The target is a nucleotidyltransferase family protein from Trichlorobacter, possibly a single domain of it. Its site combines loops with short stretches of helix and carries both acidic and basic side chains.

Target sequence: MSSGTAIPLLDLRPHDREELQRILQQHLSGYTVWAFGSRVTGSHKPYSDLDLVIVTEQPLSLEQMASLREVFDESDLSIRVDLVDWATTSDSFRRVILQRYLVVQDRIVVK

Starting minibinder, 64 residues: PPPVSDEEFWALARELGREFLAENPDGSLAKGRDVLREFYERYDRPDVDVFVYFRDLIRAARRQ

The two are predicted to dock like this:
Amino acid sequence: MSSGTAIPLLDLRPHDREELQRILQQHLSGYTVWAFGSRVTGSHKPYSDLDLVIVTEQPLSLEQMASLREVFDESDLSIRVDLVDWATTSDSFRRVILQRYLVVQDRIVVK
Amino acid sequence: PPPVSDEEFWALARELGREFLAENPDGSLAKGRDVLREFYERYDRPDVDVFVYFRDLIRAARRQ
């Protein structure tokens, strides 16, 4: 399975990088996920939030989003993660995200 | 001004933990991260990782 990912380019503490990879693999393996915001532009502090986009074609249900947010909230991550559902995101915000992002997980396609 | 010493930073972090639990007796890791972010912004010692201490403190409080 190709990762083709830019997680090594994100400036994260080692334990946060390991925990992020675990969560993405265990809970988001069916989705492409992007990082954007300050950690991608380089304006962040070590304690800044991590902004993630779940690259969806159809909106995730309220239950799915709530469950994913809880996974991150109860994790061992030292930083807060803000999750964005691409399918429900406005055109103007999409244009902001598209200016600069990193692919942190490629969708796993079952063949 | 010079940054606080490791000893001073840890003393402040322990005091913050006591205050956090007094205000948040049910223990919330999400609120704990927010409190720690403000703490780091105030004292600017990102090289000293106090998160594991806070996580363990909150998890111990949840078991009670």

All structures and effects on binding here come from computation, not measurement. Each round alters the baseline, the best design so far.

## Round 1: position 46

What comes of changing the binder's proline 46 to phenylalanine? The modelled interaction gets stronger, and this becomes the baseline.

In its loop, the proline touches target Pro46 and Tyr47 and makes a backbone hydrogen bond to target Arg13. Phenylalanine gives up that bond but lies against all three, so its broader surface may explain the gain. Nearby, binder Asp44 picks up a salt bridge to target Lys45 and a hydrogen bond to Tyr47, while binder Asp49 loses its bridge to Arg13.

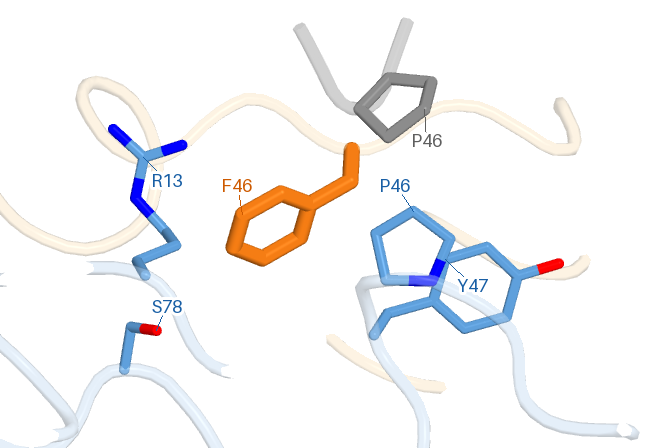
Proline 46 to phenylalanine, old side chain gray and new orange, with target Arg13, Pro46, Tyr47 and Ser78 in blue. Dashes in these pictures mark polar contacts in a single prediction; some don't hold up in repeat predictions, and the text doesn't count them.

## Round 2: positions 33 and 40

How does the binder fare with arginine 33 to lysine and tyrosine 40 to valine, both in helix 2? The pair is expected to hurt.

Arg33 hydrogen-bonds to the target backbone at Asp73, Ser75 and Leu77. Lysine keeps these bonds and adds Phe72, but loses contact with Ile79. Valine still touches target Tyr47, though with a smaller side chain. Either replacement could be responsible.

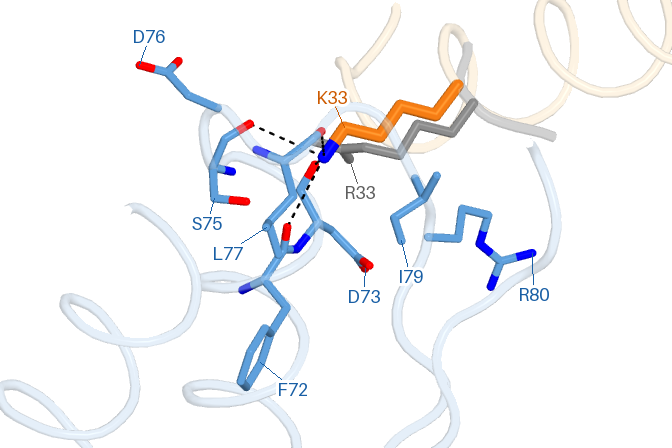
Arginine 33 to lysine, with target Phe72, Asp73, Ser75, Leu77 and Ile79.

## Round 3: positions 44 and 51

What about aspartate 44 to tryptophan in the binder's loop, with phenylalanine 51 to tyrosine in helix 3? The predicted loss is large.

Tryptophan forfeits the aspartate's bonds to target Lys45 and Tyr47 and finds no lasting partner. Phe51 rests against target Asp76, Leu77 and Ser78; tyrosine still touches Ser78 but meets the other two through hydrogen bonds to their backbone. These new bonds apparently cannot offset what is lost.

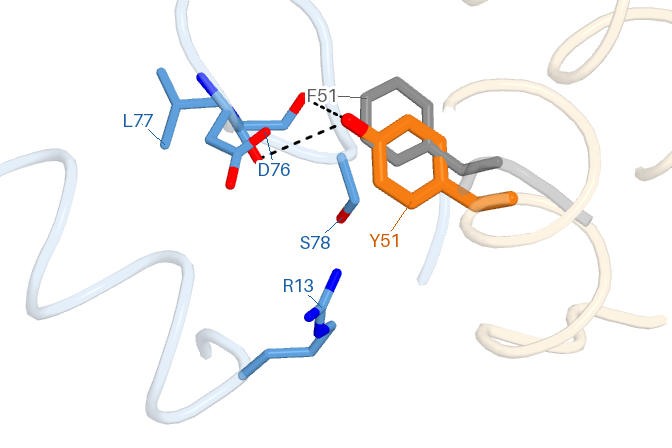
Phenylalanine 51 to tyrosine, with target Asp76, Leu77 and Ser78.

## Round 4: position 33

What does arginine 33 to valine do alone? This design is expected to be a much weaker binder.

Valine still touches target Ile79 and Arg80, but its side chain cannot donate hydrogen bonds. Losing those to the backbone of Asp73, Ser75 and Leu77 is the likely cause.

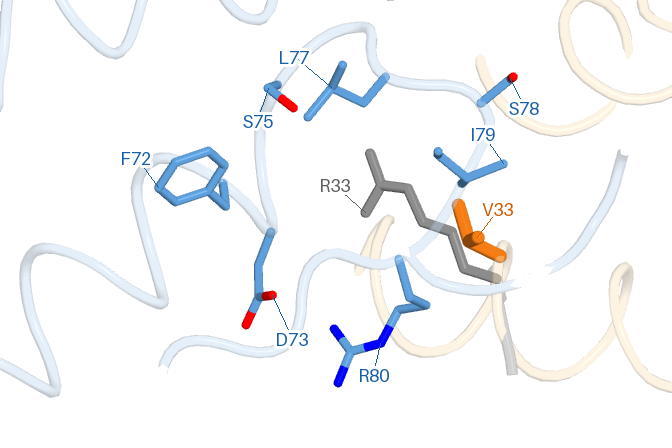
Arginine 33 to valine, with target Asp73, Ser75, Leu77, Ile79 and Arg80.

## Round 5: positions 33 and 51

Where do arginine 33 to glutamate and phenylalanine 51 to tyrosine lead? The modelled interaction gets far weaker.

The binder cannot be placed reliably, so its new contacts are unknown. Glutamate would plausibly be repelled by the target's backbone oxygens that arginine engages, though tyrosine may share the blame.

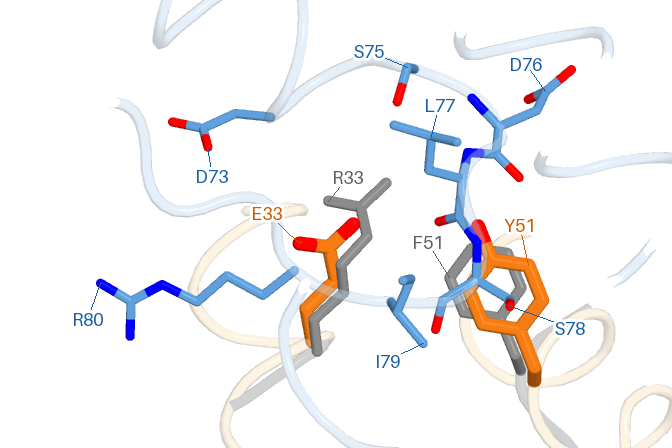
Arginine 33 to glutamate and phenylalanine 51 to tyrosine, overlaid on the earlier pose, with target Asp73 and Ser75 through Arg80.

## Round 6: positions 29 and 48

What follows from leucine 29 to phenylalanine in helix 2 and valine 48 to methionine in helix 3? There is a predicted gain, and both replacements enter the baseline.

Phenylalanine touches target Glu74, as leucine does. Methionine trades valine's contact with target Arg13 for His15 and Ser78, and binder Arg33 and Phe46 now also meet Ser78. A snugger fit there may outweigh binder Arg59's lost hydrogen bond to the target's Glu74 backbone, but neither replacement can be credited alone.

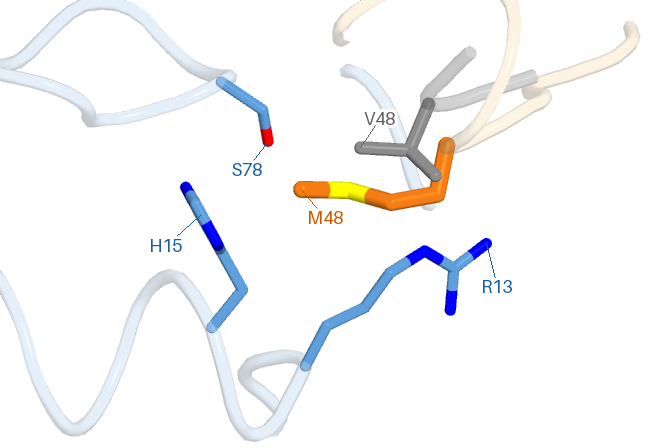
Valine 48 to methionine, with target Arg13, His15 and Ser78.

## Round 7: positions 51 and 62

How does helix 3 take phenylalanine 51 to histidine and arginine 62 to histidine? Together they are predicted to be very harmful.

Phe51 now sits against target His15, Leu77 and Ser78. The smaller, more polar histidine retains only Ser78, adding a hydrogen bond to the Asp76 backbone. Binder His62 loses arginine's salt bridge to target Glu74. Both changes probably contribute.

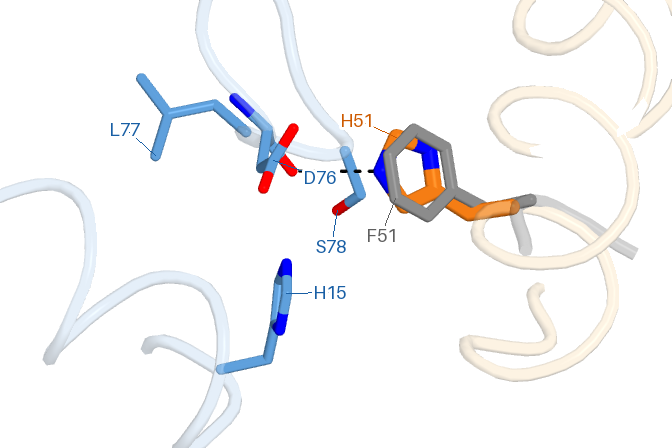
Phenylalanine 51 to histidine, with target His15, Asp76, Leu77 and Ser78.

## Round 8: positions 33 and 51

What happens with arginine 33 to serine and phenylalanine 51 to glutamine? A large loss is predicted.

No dependable binding arrangement emerges. Serine is probably too short for arginine's bonds to the target backbone, and glutamine lacks the ring that lies against target His15 and Leu77.

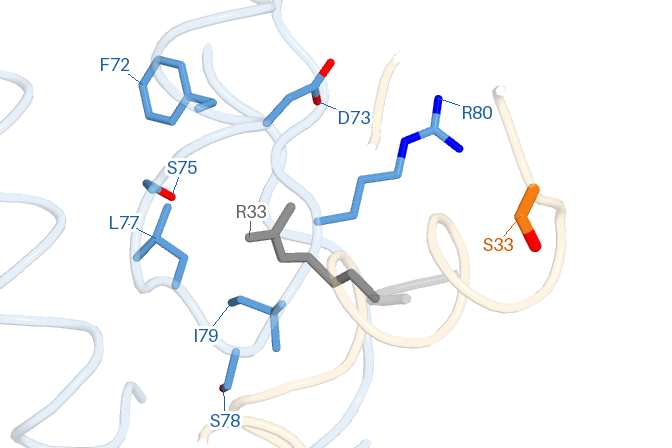
Arginine 33 to serine, overlaid on the earlier pose, with target Asp73, Ser75 and Leu77.

## Round 9: position 62

What is the effect of arginine 62 to lysine? The replacement is expected to hurt.

Arginine forms a salt bridge with target Glu74, which lysine only grazes. Since the charge is the same, arginine's longer reach and forked tip seem to matter.

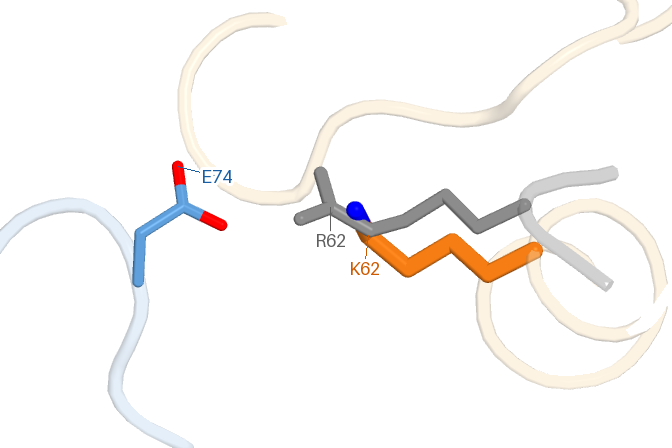
Arginine 62 to lysine, with target Glu74.

## Round 10: positions 29 and 48

How do phenylalanine 29 to leucine and methionine 48 to proline compare with the baseline? The modelled interaction gets weaker.

Leucine keeps the contact with target Glu74. Proline touches target Arg13 in place of His15 and Ser78, and binder Arg33 and Phe46 also leave Ser78. This mirrors round 6 and suggests that filling this space matters, though position 29 again changes too.

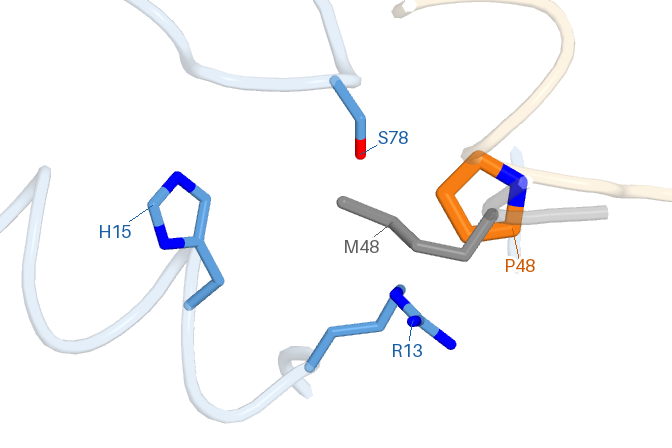
Methionine 48 to proline, with target Arg13, His15 and Ser78.

## Round 11: positions 33 and 62

What do arginine 33 to histidine and arginine 62 to tyrosine bring? A weaker binder is expected.

Histidine keeps the hydrogen bond to the target's Asp73 backbone but not those to Ser75 and Leu77. Tyrosine merely brushes target Glu70 and Glu74, with no salt bridge. The lost polar bonds probably account for the decline.

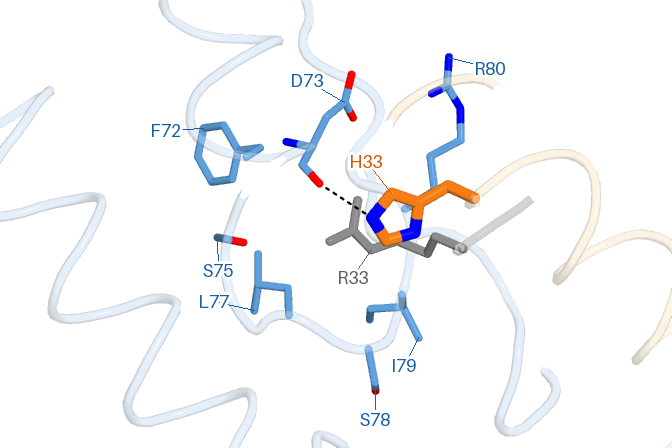
Arginine 33 to histidine, with target Asp73, Ser75, Leu77 and Arg80.

## Round 12: positions 40 and 44

What if tyrosine 40 goes to valine and aspartate 44 to proline? The pair is expected to hurt badly.

The binder's placement becomes uncertain. In the baseline both residues engage target Tyr47, and the aspartate also pairs with Lys45. Proline cannot form that salt bridge and may reshape the binder's loop.

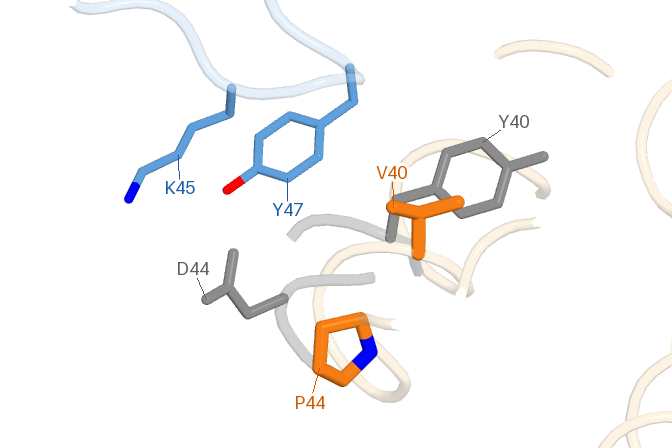
Tyrosine 40 to valine and aspartate 44 to proline, with target Lys45 and Tyr47.

## Round 13: positions 44 and 51

How do aspartate 44 to tyrosine and phenylalanine 51 to methionine turn out? The modelled interaction weakens sharply.

There is no trustworthy arrangement to inspect. Tyrosine removes the charge facing target Lys45, and flexible methionine may fit against target His15 and Leu77 less well than a flat ring.

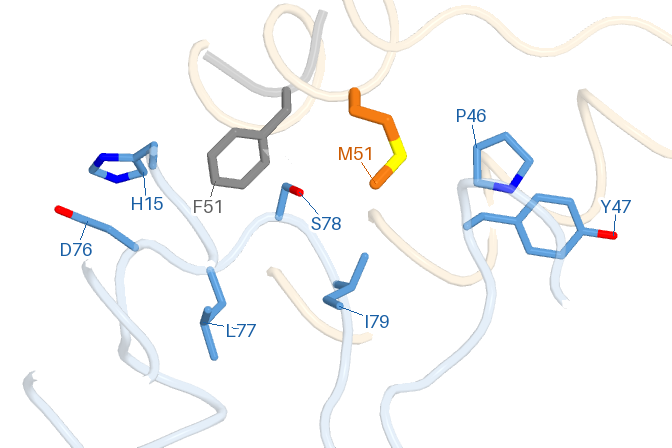
Phenylalanine 51 to methionine, with target His15, Leu77 and Ser78.

## Round 14: position 55

What results from arginine 55 to aspartate in helix 3? It is predicted to be very harmful.

Arginine lies against target Asp76 and forms a salt bridge with it. Aspartate puts a negative charge beside that acid, probably turning attraction into repulsion. Binder Met48 also loses touch with target Ser78.

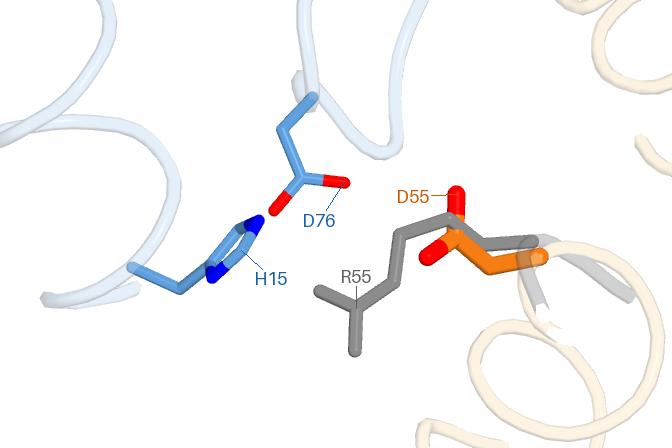
Arginine 55 to aspartate, with target His15 and Asp76.

## Round 15: positions 40 and 51

What about tyrosine 40 to arginine with phenylalanine 51 to isoleucine? The result is a steep predicted loss.

The binder's position is too doubtful to read contacts from. Both replacements remove rings, one beside target Tyr47 and one beside His15 and Leu77, and either might matter.

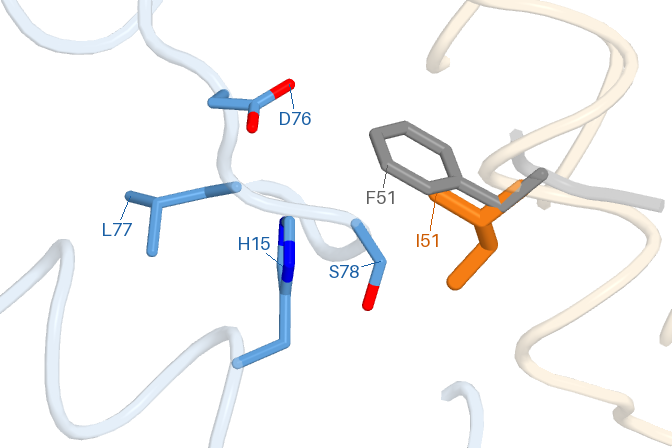
Phenylalanine 51 to isoleucine, overlaid on the earlier pose, with target His15, Leu77 and Ser78.

## Round 16: positions 33 and 62

How does the binder respond to arginine 33 to leucine and arginine 62 to valine? Its modelled interaction gets much weaker.

Leucine touches only target Asp73, without arginine's hydrogen bonds, and valine loses hold of target Glu74. Binder Ala30 gains a backbone hydrogen bond to target Arg80, apparently too little to compensate.

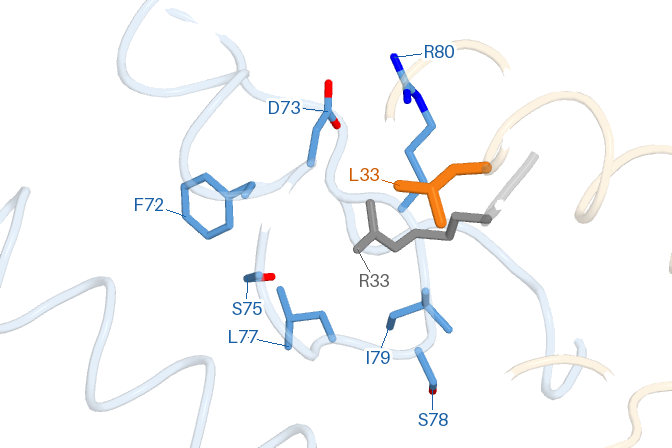
Arginine 33 to leucine, with target Asp73, Ser75, Leu77 and Arg80.

## Round 17: positions 35 and 46

What comes of valine 35 to alanine in helix 2 and phenylalanine 46 to lysine in the loop? The pair is expected to help, and both replacements join the baseline.

Neither residue at position 35 makes lasting contact with the target. Lysine leaves target Arg13 but, like phenylalanine, lies against Pro46 and Tyr47. It adds a salt bridge to Asp16 and hydrogen bonds to Ser78 and the Pro46 backbone. These bonds are a plausible source of the gain, though alanine could contribute indirectly.

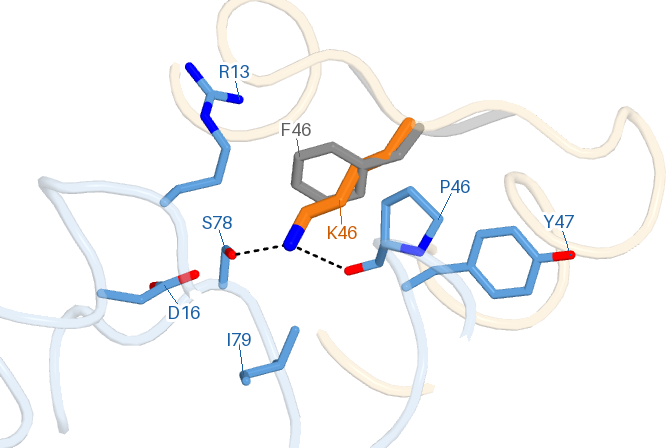
Phenylalanine 46 to lysine, with target Asp16, Pro46, Tyr47 and Ser78.

## What the target wants

The best design comes from round 17 and carries Phe29, Ala35, Lys46 and Met48. Its modelled interface is confident, and it is expected to be a much stronger binder than the starting design.

Final sequence: PPPVSDEEFWALARELGREFLAENPDGSFAKGRDALREFYERYDRKDMDVFVYFRDLIRAARRQ

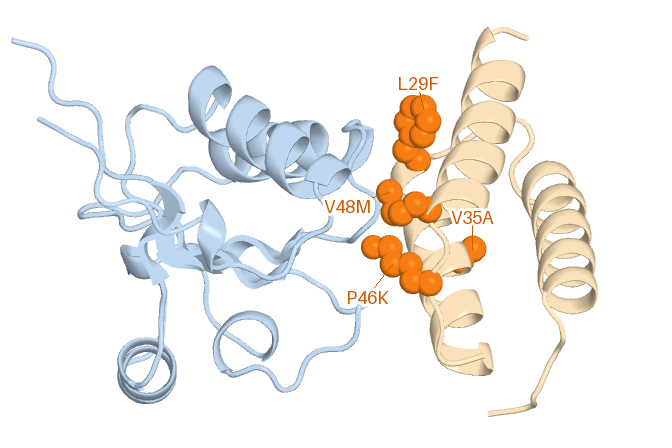
The final complex, target pale blue and binder pale orange, with side chains that differ from the start as orange spheres.

The predictions favor binder arginines along the target's acidic stretch: Arg33 for the backbone of Asp73, Ser75 and Leu77, Arg55 for Asp76, and Arg62 for Glu74. Each is supported by a single replacement. Binder Arg59 and Arg37 also form salt bridges, to target Asp76 and Asp49, but are untested.

Elsewhere the evidence comes mostly from paired replacements. It favors binder Phe51 and Met48 against target His15 and Ser78, Phe29 beside target Glu74, and Tyr40 and an acidic residue 44 by target Tyr47 and Lys45. Binder position 46 suits a side chain long enough to lie along target Pro46 and Tyr47, with lysine also reaching Asp16.

The predictions argue against nonpolar residues at binder position 33, an acid facing target Asp76, shortening Arg62, and replacing Asp44 or Phe51, which accompanies a large predicted loss in every pairing tried.